Q: The target is a DUF4265 domain-containing protein from Rhodanobacteraceae: MMHCELVPGRGIRHDDTEIFFGMQRSAVRAALGQPTETIWGDEDEYASGSDDWLRLRYLDGKLCDIEVLGGSLTHKGIELKNTEFRALRDALHNSGFVLEDETEWLSEGRDCIDLQIVVATADDLINEPETGDGIAWVITSSDFRVEAAD

The starting minibinder is: SRLRRRPFRIYYTLRSIYDFYAANGEPEKGNRIGIEIKALLDAEDYDAAEALADENYDEVRELAAALKQ

Structure prediction before any mutation:
Amino acid sequence: MMHCELVPGRGIRHDDTEIFFGMQRSAVRAALGQPTETIWGDEDEYASGSDDWLRLRYLDGKLCDIEVLGGSLTHKGIELKNTEFRALRDALHNSGFVLEDETEWLSEGRDCIDLQIVVATADDLINEPETGDGIAWVITSSDFRVEAAD
Amino acid sequence: SRLRRRPFRIYYTLRSIYDFYAANGEPEKGNRIGIEIKALLDAEDYDAAEALADENYDEVRELAAALKQ
């Protein structure tokens, strides 16, 4: 299973390699390898076997969005991706973070402002044919700035 | 202000539309819609981009609801 650590406001860390906003696409590809697929010319998609793992978007050739579709994503020992809604909400709450019931950053999902992420359950998404409390994705973006939103 | 985040929200709505059509055997339709919306975003015509994204998102939402019945 692929493992990442969230670095709030910066991006993710995978296998001691930092994948941070502002990195050139070529540098990210050097770190992660060739993407499994590209979308619209500005997104790289990485799979792990038959399962989706990461989707990355670039603006002017620099990383600006990270979507974690599979594997594990952790912050301070809290599992953010390989879990389900109630466990995630409780773990975040017990650590002093708030998981909102809606998103101000996107059109689907729930904000965790302190971590600068949006998470979505299967129930939150229009593109899932089935319902459920599993975490479908975690998105972080250079546009999710907490103190610099103004 | 929400205006600073408007292009990003529109872009994410586009990804939801694309993911739906790709998952339901119509990736070419999702791609065409994405190209159109991205062209409007590149032209900074945010009113048109938002309207097109919202129209397609509403259609996808109704299709998804019908599939869950």
């Amino acid at each position: 299973m692929m493992h990442c650590e969230l670095v709030p406001g910066r991006g993710i860390r995978h296998d001691d390699t930092e994948i941070f906003f502002g990195m050139q696409r070529s540098a990210v590809r050097a770190a992660l390898g060739q993407p499994t697929e590209t979308i619209w010319g500005d997104e790289d998609e990485y799979a792990s076997g038959s399962d989706d793992w990461l989707r990355l978007r670039y603006l002017d050739g620099k990383l600006c969005d990270i979507e974690v579709l599979g594997g594990s994503l952790t912050h301070k020992g809290i599992e953010l991706k390989n879990t389900e809604f109630r466990a995630l909400r409780d773990a975040l709450h017990n650590s002093g973070f708030v998981l909102e019931d809606e998103t101000e950053w996107l059109s689907e999902g729930r904000d965790c402002i302190d971590l600068q992420i949006v998470v979505a359950t299967a129930d939150d998404l229009i593109n899932e044919p089935e319902t459920g409390d599993g975490i479908a994705w975690v998105i972080t973006s250079s546009d999710f700035r907490v103190e610099a939103a103004d | 202000s929400r205006l600073r985040r408007r292009p990003f929200r529109i872009y994410y709505t586009l990804r939801s539309i694309y993911d739906f059509y790709a998952a339901n055997g119509e990736p070419e339709k999702g791609n065409r819609i994405g190209i159109e919306i991205k062209a409007l975003l590149d032209a900074e015509d945010y009113d048109a981009a938002e309207a097109l994204a919202d129209e397609n998102y509403d259609e996808v939402r109704e299709l998804a609801a019908a599939l869950k019945q």

How does it sit?

A: All structures and outcomes here are computed predictions, untested by experiment. The binder's first helix carries most of the interface. Its Phe8 and Tyr12 rest against target Leu106 and nearby hydrophobic residues, its Leu14 and Tyr18 meet target Trp40, and its Arg15 pairs with target Glu43 and Glu67. The second helix also reaches target Trp40, while the third covers target Ile126. This design is the first baseline.

Q: Is the Arg4His/Arg15Leu/Lys38Glu variant expected to lose affinity for the target?

A: No, predicted affinity is preserved, and the baseline stays. Binder Leu15 still meets target Trp40, but salt bridges to target Asp42, Glu43, Arg55 and Glu67 disappear. New backbone hydrogen bonds to target Asn127 may compensate.

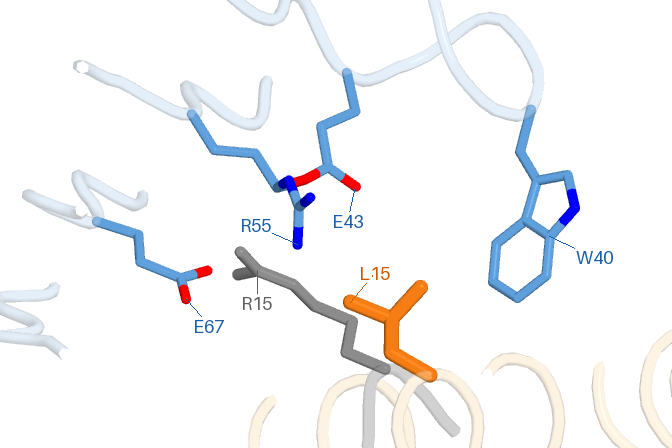
Arg15Leu, with the old side chain gray, the new one orange, and target Trp40, Glu43, Arg55 and Glu67 blue. The close-ups each come from a single predicted structure, whose polar contacts are dashed; the text goes by what most predictions agree on, which may be fewer bonds.

Q: Is Arg4His/Phe20Asn/Arg61Ala predicted to bind weaker than the baseline, or stronger?

A: Weaker, by the prediction. Binder Phe20 lies against target Asn127 in the baseline, and binder Arg61 grazes target Ile126. The variant cannot be placed reliably, so its contacts offer no explanation.

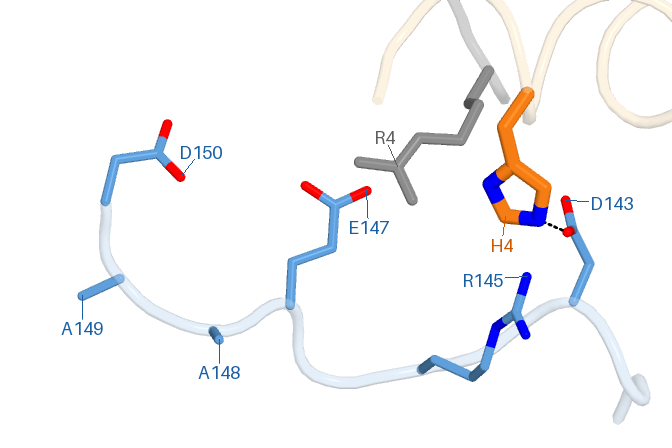
Arg4His, with target Asp143, Arg145 and Glu147.

Q: Would Lys68Gln hurt the binder's modelled grip?

A: No, binding is expected to hold steady. The third-helix lysine touches target Pro129 and hydrogen-bonds to the backbone of target Glu128. Glutamine does neither, suggesting these contacts are dispensable.

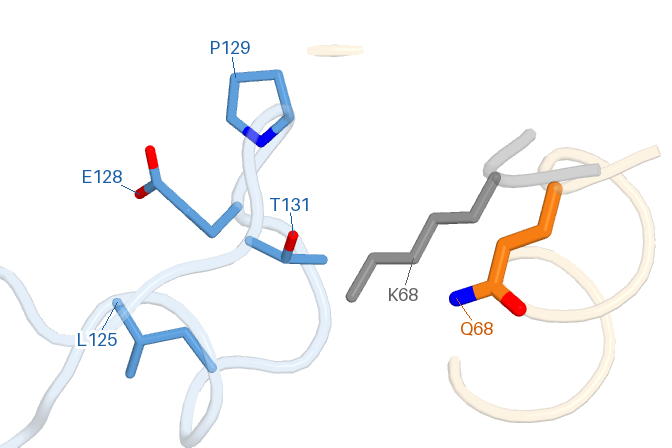
Lys68Gln, with target Glu128 and Pro129.

Q: How does Ser1His/Arg4Lys/Leu14Val affect computed affinity?

A: There is no discernible predicted effect. The smaller binder Val14 still reaches target Trp40, while binder His1 only brushes target Glu147 and position 4 remains free.

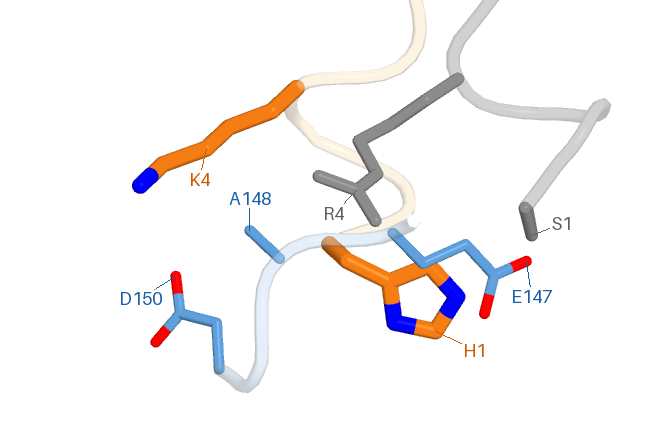
Arg4Lys and Ser1His, with target Glu147, Ala148 and Asp150, the old binder overlaid on the new pose.

Q: Is Phe20Tyr expected to hold onto the target as well as before?

A: Yes, just as well in the prediction. Either ring rests on target Asn127. Binder Arg9 gains hydrogen bonds to the target backbone at Glu104 and Leu106, without evident benefit.

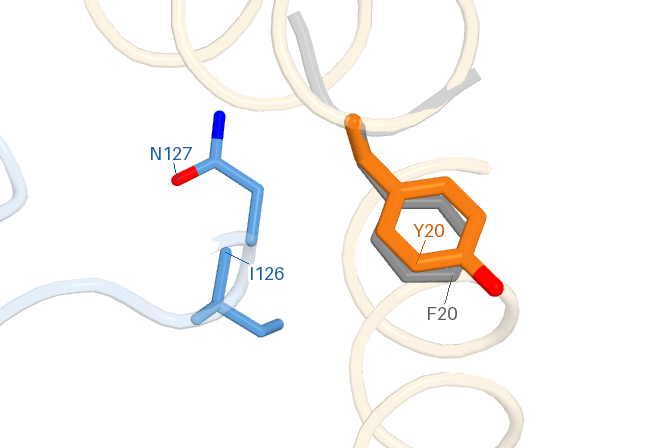
Phe20Tyr, with target Ile126 and Asn127.

Q: True or false: as modelled, Phe8Tyr/Tyr11Trp/Leu14Ile no longer binds as well as the baseline.

A: False; it is predicted to bind equally well. Binder Tyr8 leaves target Leu106 and Ser141 for Asp143 but keeps Phe144. Binder Trp11 loses the hydrogen bond to target Glu43 yet stays against Arg57, and binder Ile14 still meets target Trp40. Keeping aromatic and aliphatic character may suffice.

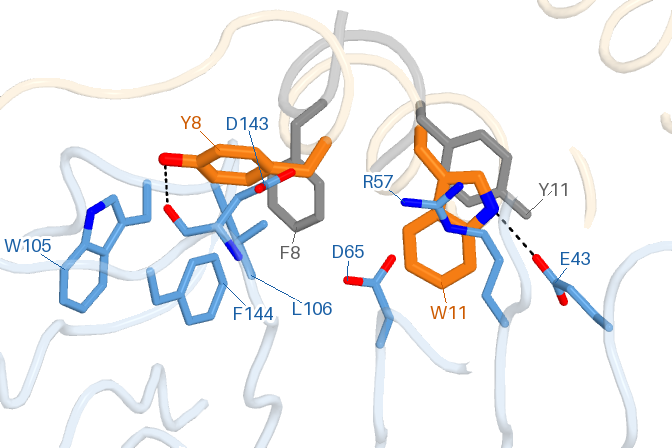
Phe8Tyr and Tyr11Trp, with target Glu43, Arg57, Leu106 and Phe144.

Q: Does Arg5Tyr/Tyr12His/Phe20Thr lose predicted affinity?

A: No, computed affinity is preserved. Binder His12 keeps the packing against target Leu106 and Ile139, and its polar ring hydrogen-bonds to target Asp65. Binder Tyr5 adds hydrogen bonds to target Trp105 and the Arg145 backbone, while binder Thr20 still touches target Asn127.

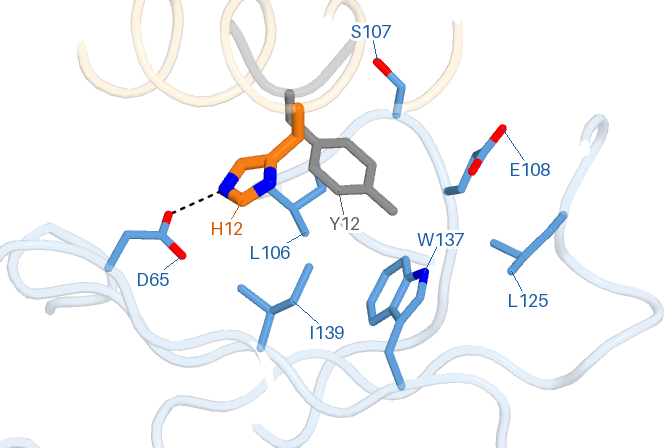
Tyr12His, with target Asp65, Leu106 and Ile139.

Q: Is Arg9Ile expected to bind weaker or stronger?

A: Probably neither; the predictions are roughly equal. Arginine skims target Trp105 and Leu106, and isoleucine skims Trp105 and Ser107, so little seems at stake.

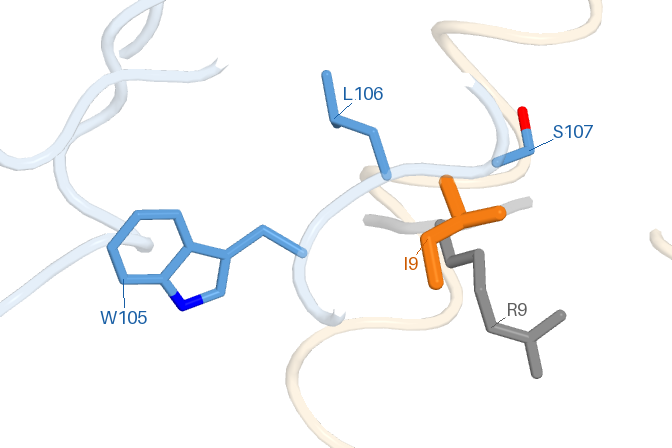
Arg9Ile, with target Trp105, Leu106 and Ser107.

Q: Would Arg4Phe hurt the predicted grip?

A: No, modelled binding holds steady. The arginine has no lasting partner, and the ring only grazes target Asp143. The start remains the baseline.

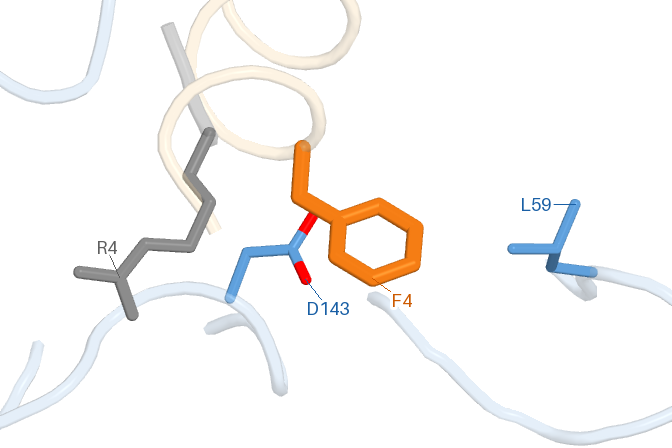
Arg4Phe, with target Leu59 and Asp143, the old binder overlaid on the new pose.

Q: Evaluate the effect of Tyr57Trp on computed affinity.

A: Predicted affinity increases, making this the baseline. On the third helix, tryptophan gives up tyrosine's hydrogen bond to target Glu108 but covers target Ser107 as well as Glu108 and Ile126. The broader ring probably fits this surface better. Binder Phe8 also gains target Ile139, and binder Tyr11 hydrogen-bonds to target Asp42.

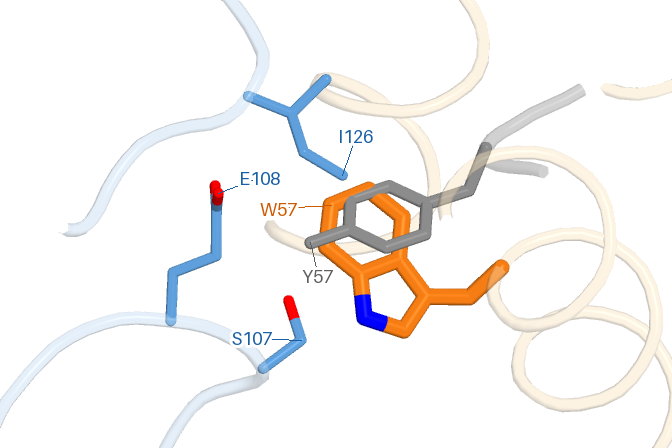
Tyr57Trp, with target Ser107, Glu108 and Ile126.

Q: Is Arg4Tyr/Arg6Ile/Val60Trp expected to hold on as well as before?

A: No, it is predicted to hold on far less well, and its placement is uncertain. In the baseline, binder Arg4 is near target Arg145, binder Arg6 is free, and binder Val60 lightly touches target Ile126. Tryptophan might crowd that spot, but no mutation can be singled out.

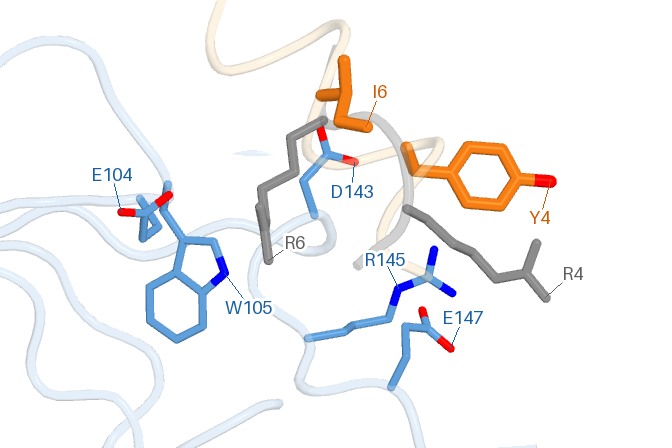
Arg4Tyr and Arg6Ile, overlaid on the earlier pose, with target Trp105, Asp143 and Arg145.

Q: True or false: as modelled, Leu3Tyr/Tyr11Trp/Tyr12Trp no longer binds as well as the baseline.

A: True, predicted binding is weaker. The tryptophans still pack, but binder position 11 loses hydrogen bonds to target Asp42 and Glu43, and position 12 its bond to target Glu108. Tyrosine hydroxyls may suit these acids better, although Trp11 is tolerated in an earlier combination. Binder Tyr3 hardly reaches target Glu147.

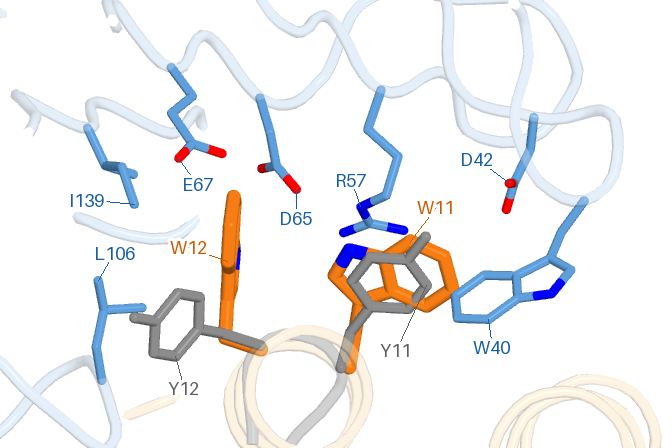
Tyr12Trp and Tyr11Trp, with target Trp40, Asp42, Arg57 and Leu106.

Q: Is Pro7Lys expected to lose affinity?

A: Yes, the predicted loss is large. This first-helix proline has no stable target contact, and the variant has no dependable placement, so the contacts leave the loss unexplained.

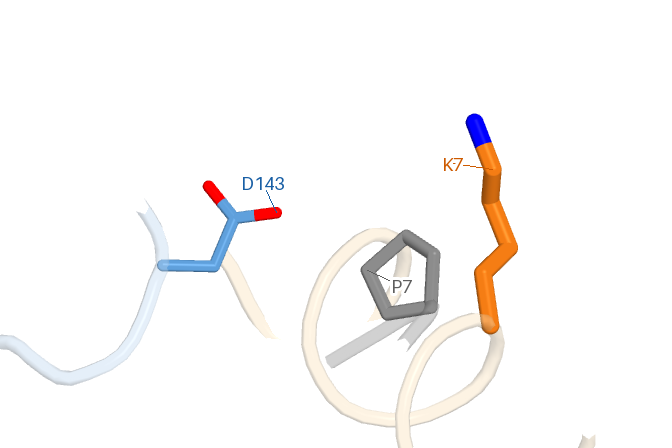
Pro7Lys, with target Asp143.

Q: Is Arg4Ala expected to bind weaker than the baseline, or stronger?

A: Stronger, by the prediction, and it becomes the baseline. Alanine makes no lasting contact but removes a positive charge near target Arg145. That may relieve repulsion in this pose, though replacing the arginine in the starting design brings no gain.

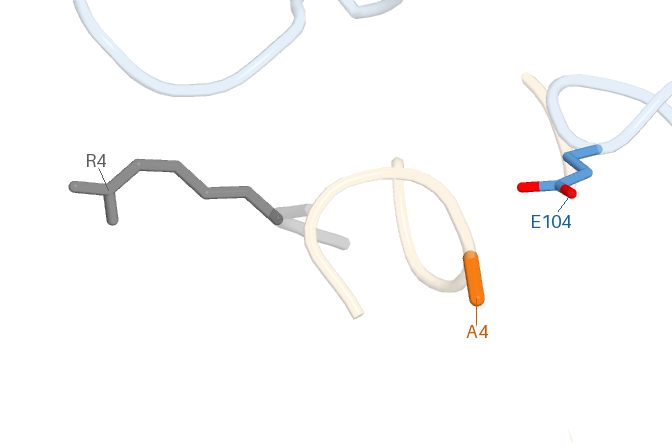
Arg4Ala, with target Glu104, the old binder overlaid on the new pose.

Q: Would Ala4Arg/Arg9Lys/Trp57Tyr hurt the modelled grip?

A: Yes, it is expected to weaken binding greatly. Binder Arg4 finds no partner, and binder Lys9 meets target Trp105 and Leu106 as arginine does. Binder Tyr57 keeps only target Ile126, and binder Tyr12 loses target Glu108. Thinner packing there may matter, but the mutations are not separated.

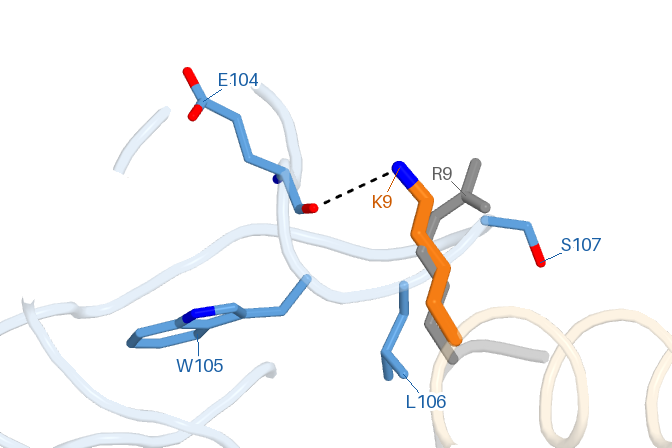
Arg9Lys, with target Trp105 and Leu106.

Q: What does Pro7Tyr/Leu14Ala/Ile35Lys do to predicted affinity?

A: Computed affinity increases, and all three mutations enter the baseline. Binder Tyr7 lies against target Leu59, while binder Ala14 keeps contact with target Trp40, which Lys35 on the binder's second helix now brushes. Binder Arg15 gains a salt bridge to target Glu45, although binder Phe8 loses some of its old packing. The credit belongs to the set.

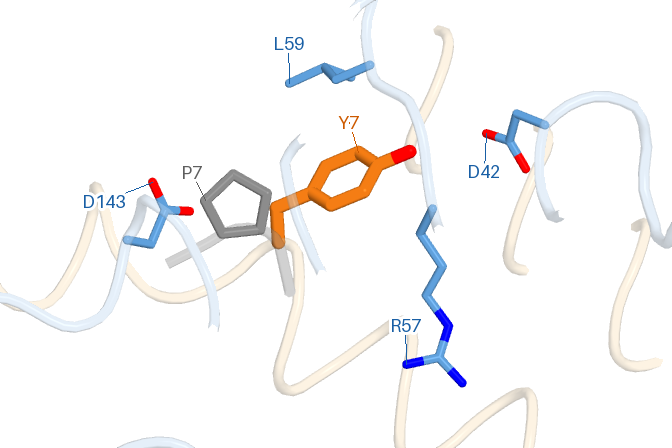
Pro7Tyr, with target Arg57, Leu59 and Asp143.

Q: Is Trp57Tyr alone expected to hold on as well as before?

A: No, it holds on less well in the prediction, so tryptophan stays. Both rings cover target Glu108 and Ile126, and binder Tyr57 and Ser16 even add hydrogen bonds to that glutamate. The larger ring surface seems worth more than those bonds.

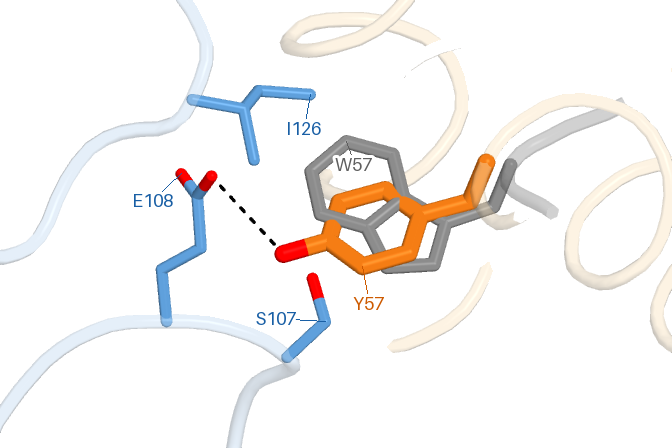
Trp57Tyr, with target Ser107, Glu108 and Ile126.

Q: True or false: as modelled, Ala4Arg/Tyr7Pro/Arg9Lys no longer binds as well as the baseline.

A: False; predicted binding improves, and this becomes the baseline. Binder Arg4 now forms a salt bridge with target Asp143, despite nearby target Arg57. Binder Pro7 gives up target Leu59, but binder Lys9 and Phe8 gain target Trp105, and binder Arg5 pairs with target Glu104. Ala4Arg/Arg9Lys also appears in a much poorer design, so context evidently matters.

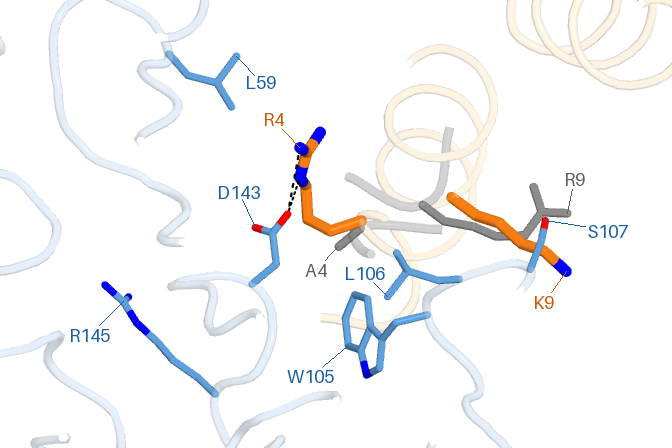
Arg9Lys and Ala4Arg, with target Trp105, Leu106 and Asp143.

Q: Is Phe8Met expected to lose affinity?

A: Yes, predicted affinity falls sharply, so phenylalanine stays. Its ring spans target Trp105, Leu106, Ser141, Asp143 and Phe144, whereas methionine keeps only Asp143 and Phe144. A slender, flexible chain probably cannot fill this patch.

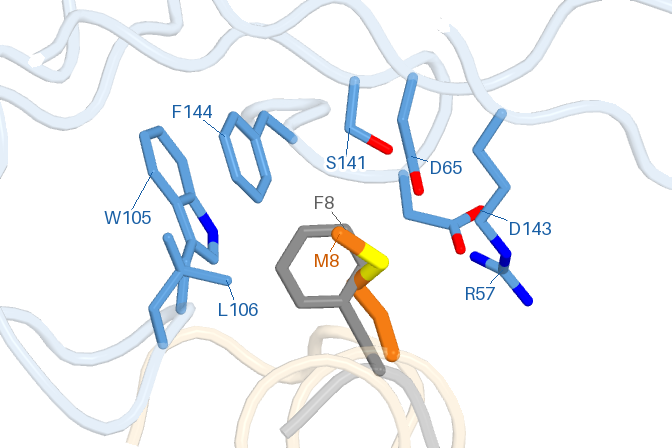
Phe8Met, with target Trp105, Leu106, Ser141, Asp143 and Phe144.

Q: Which design ranks best overall?

A: The one produced by Ala4Arg/Tyr7Pro/Arg9Lys. It differs from the start by Arg9Lys/Leu14Ala/Ile35Lys/Tyr57Trp and is predicted to bind far better, with a confidently modelled interface.

Its sequence is: SRLRRRPFKIYYTARSIYDFYAANGEPEKGNRIGKEIKALLDAEDYDAAEALADENWDEVRELAAALKQ

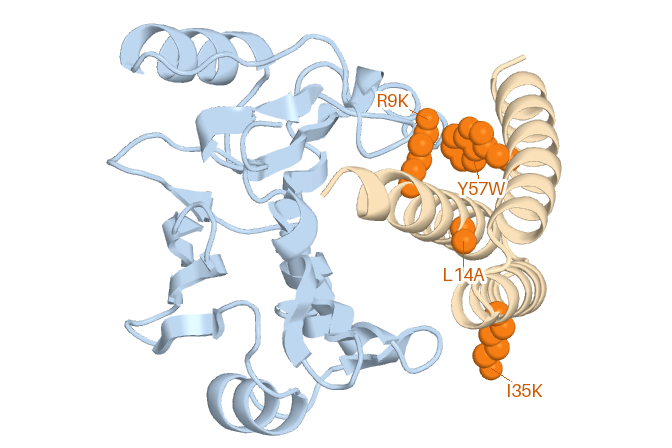
The final complex, with the target pale blue, the binder pale orange, and side chains that differ from the start as orange spheres.

Q: What does this target want from a binder?

A: The predictions most clearly favor aromatic anchors: phenylalanine at binder position 8, against target Trp105, Leu106 and Phe144, and tryptophan at 57, over target Glu108 and Ile126. Tyrosines at binder positions 11 and 12 combine packing with hydrogen bonds to target acids. Target Trp40 is met by binder Tyr18, Lys35 and an aliphatic residue at 14, where alanine suffices. Binder Arg15 and Lys38 complement nearby acids, though their salt bridges appear dispensable in the starting design, and the value of binder Arg4 depends on its surroundings.

The predictions disfavor methionine at 8, lysine at 7, a return to tyrosine at 57, and the bulky combinations carrying tryptophan at 60 or at both 11 and 12. Overall, they reward well-fitted rings more consistently than extra hydrogen bonds.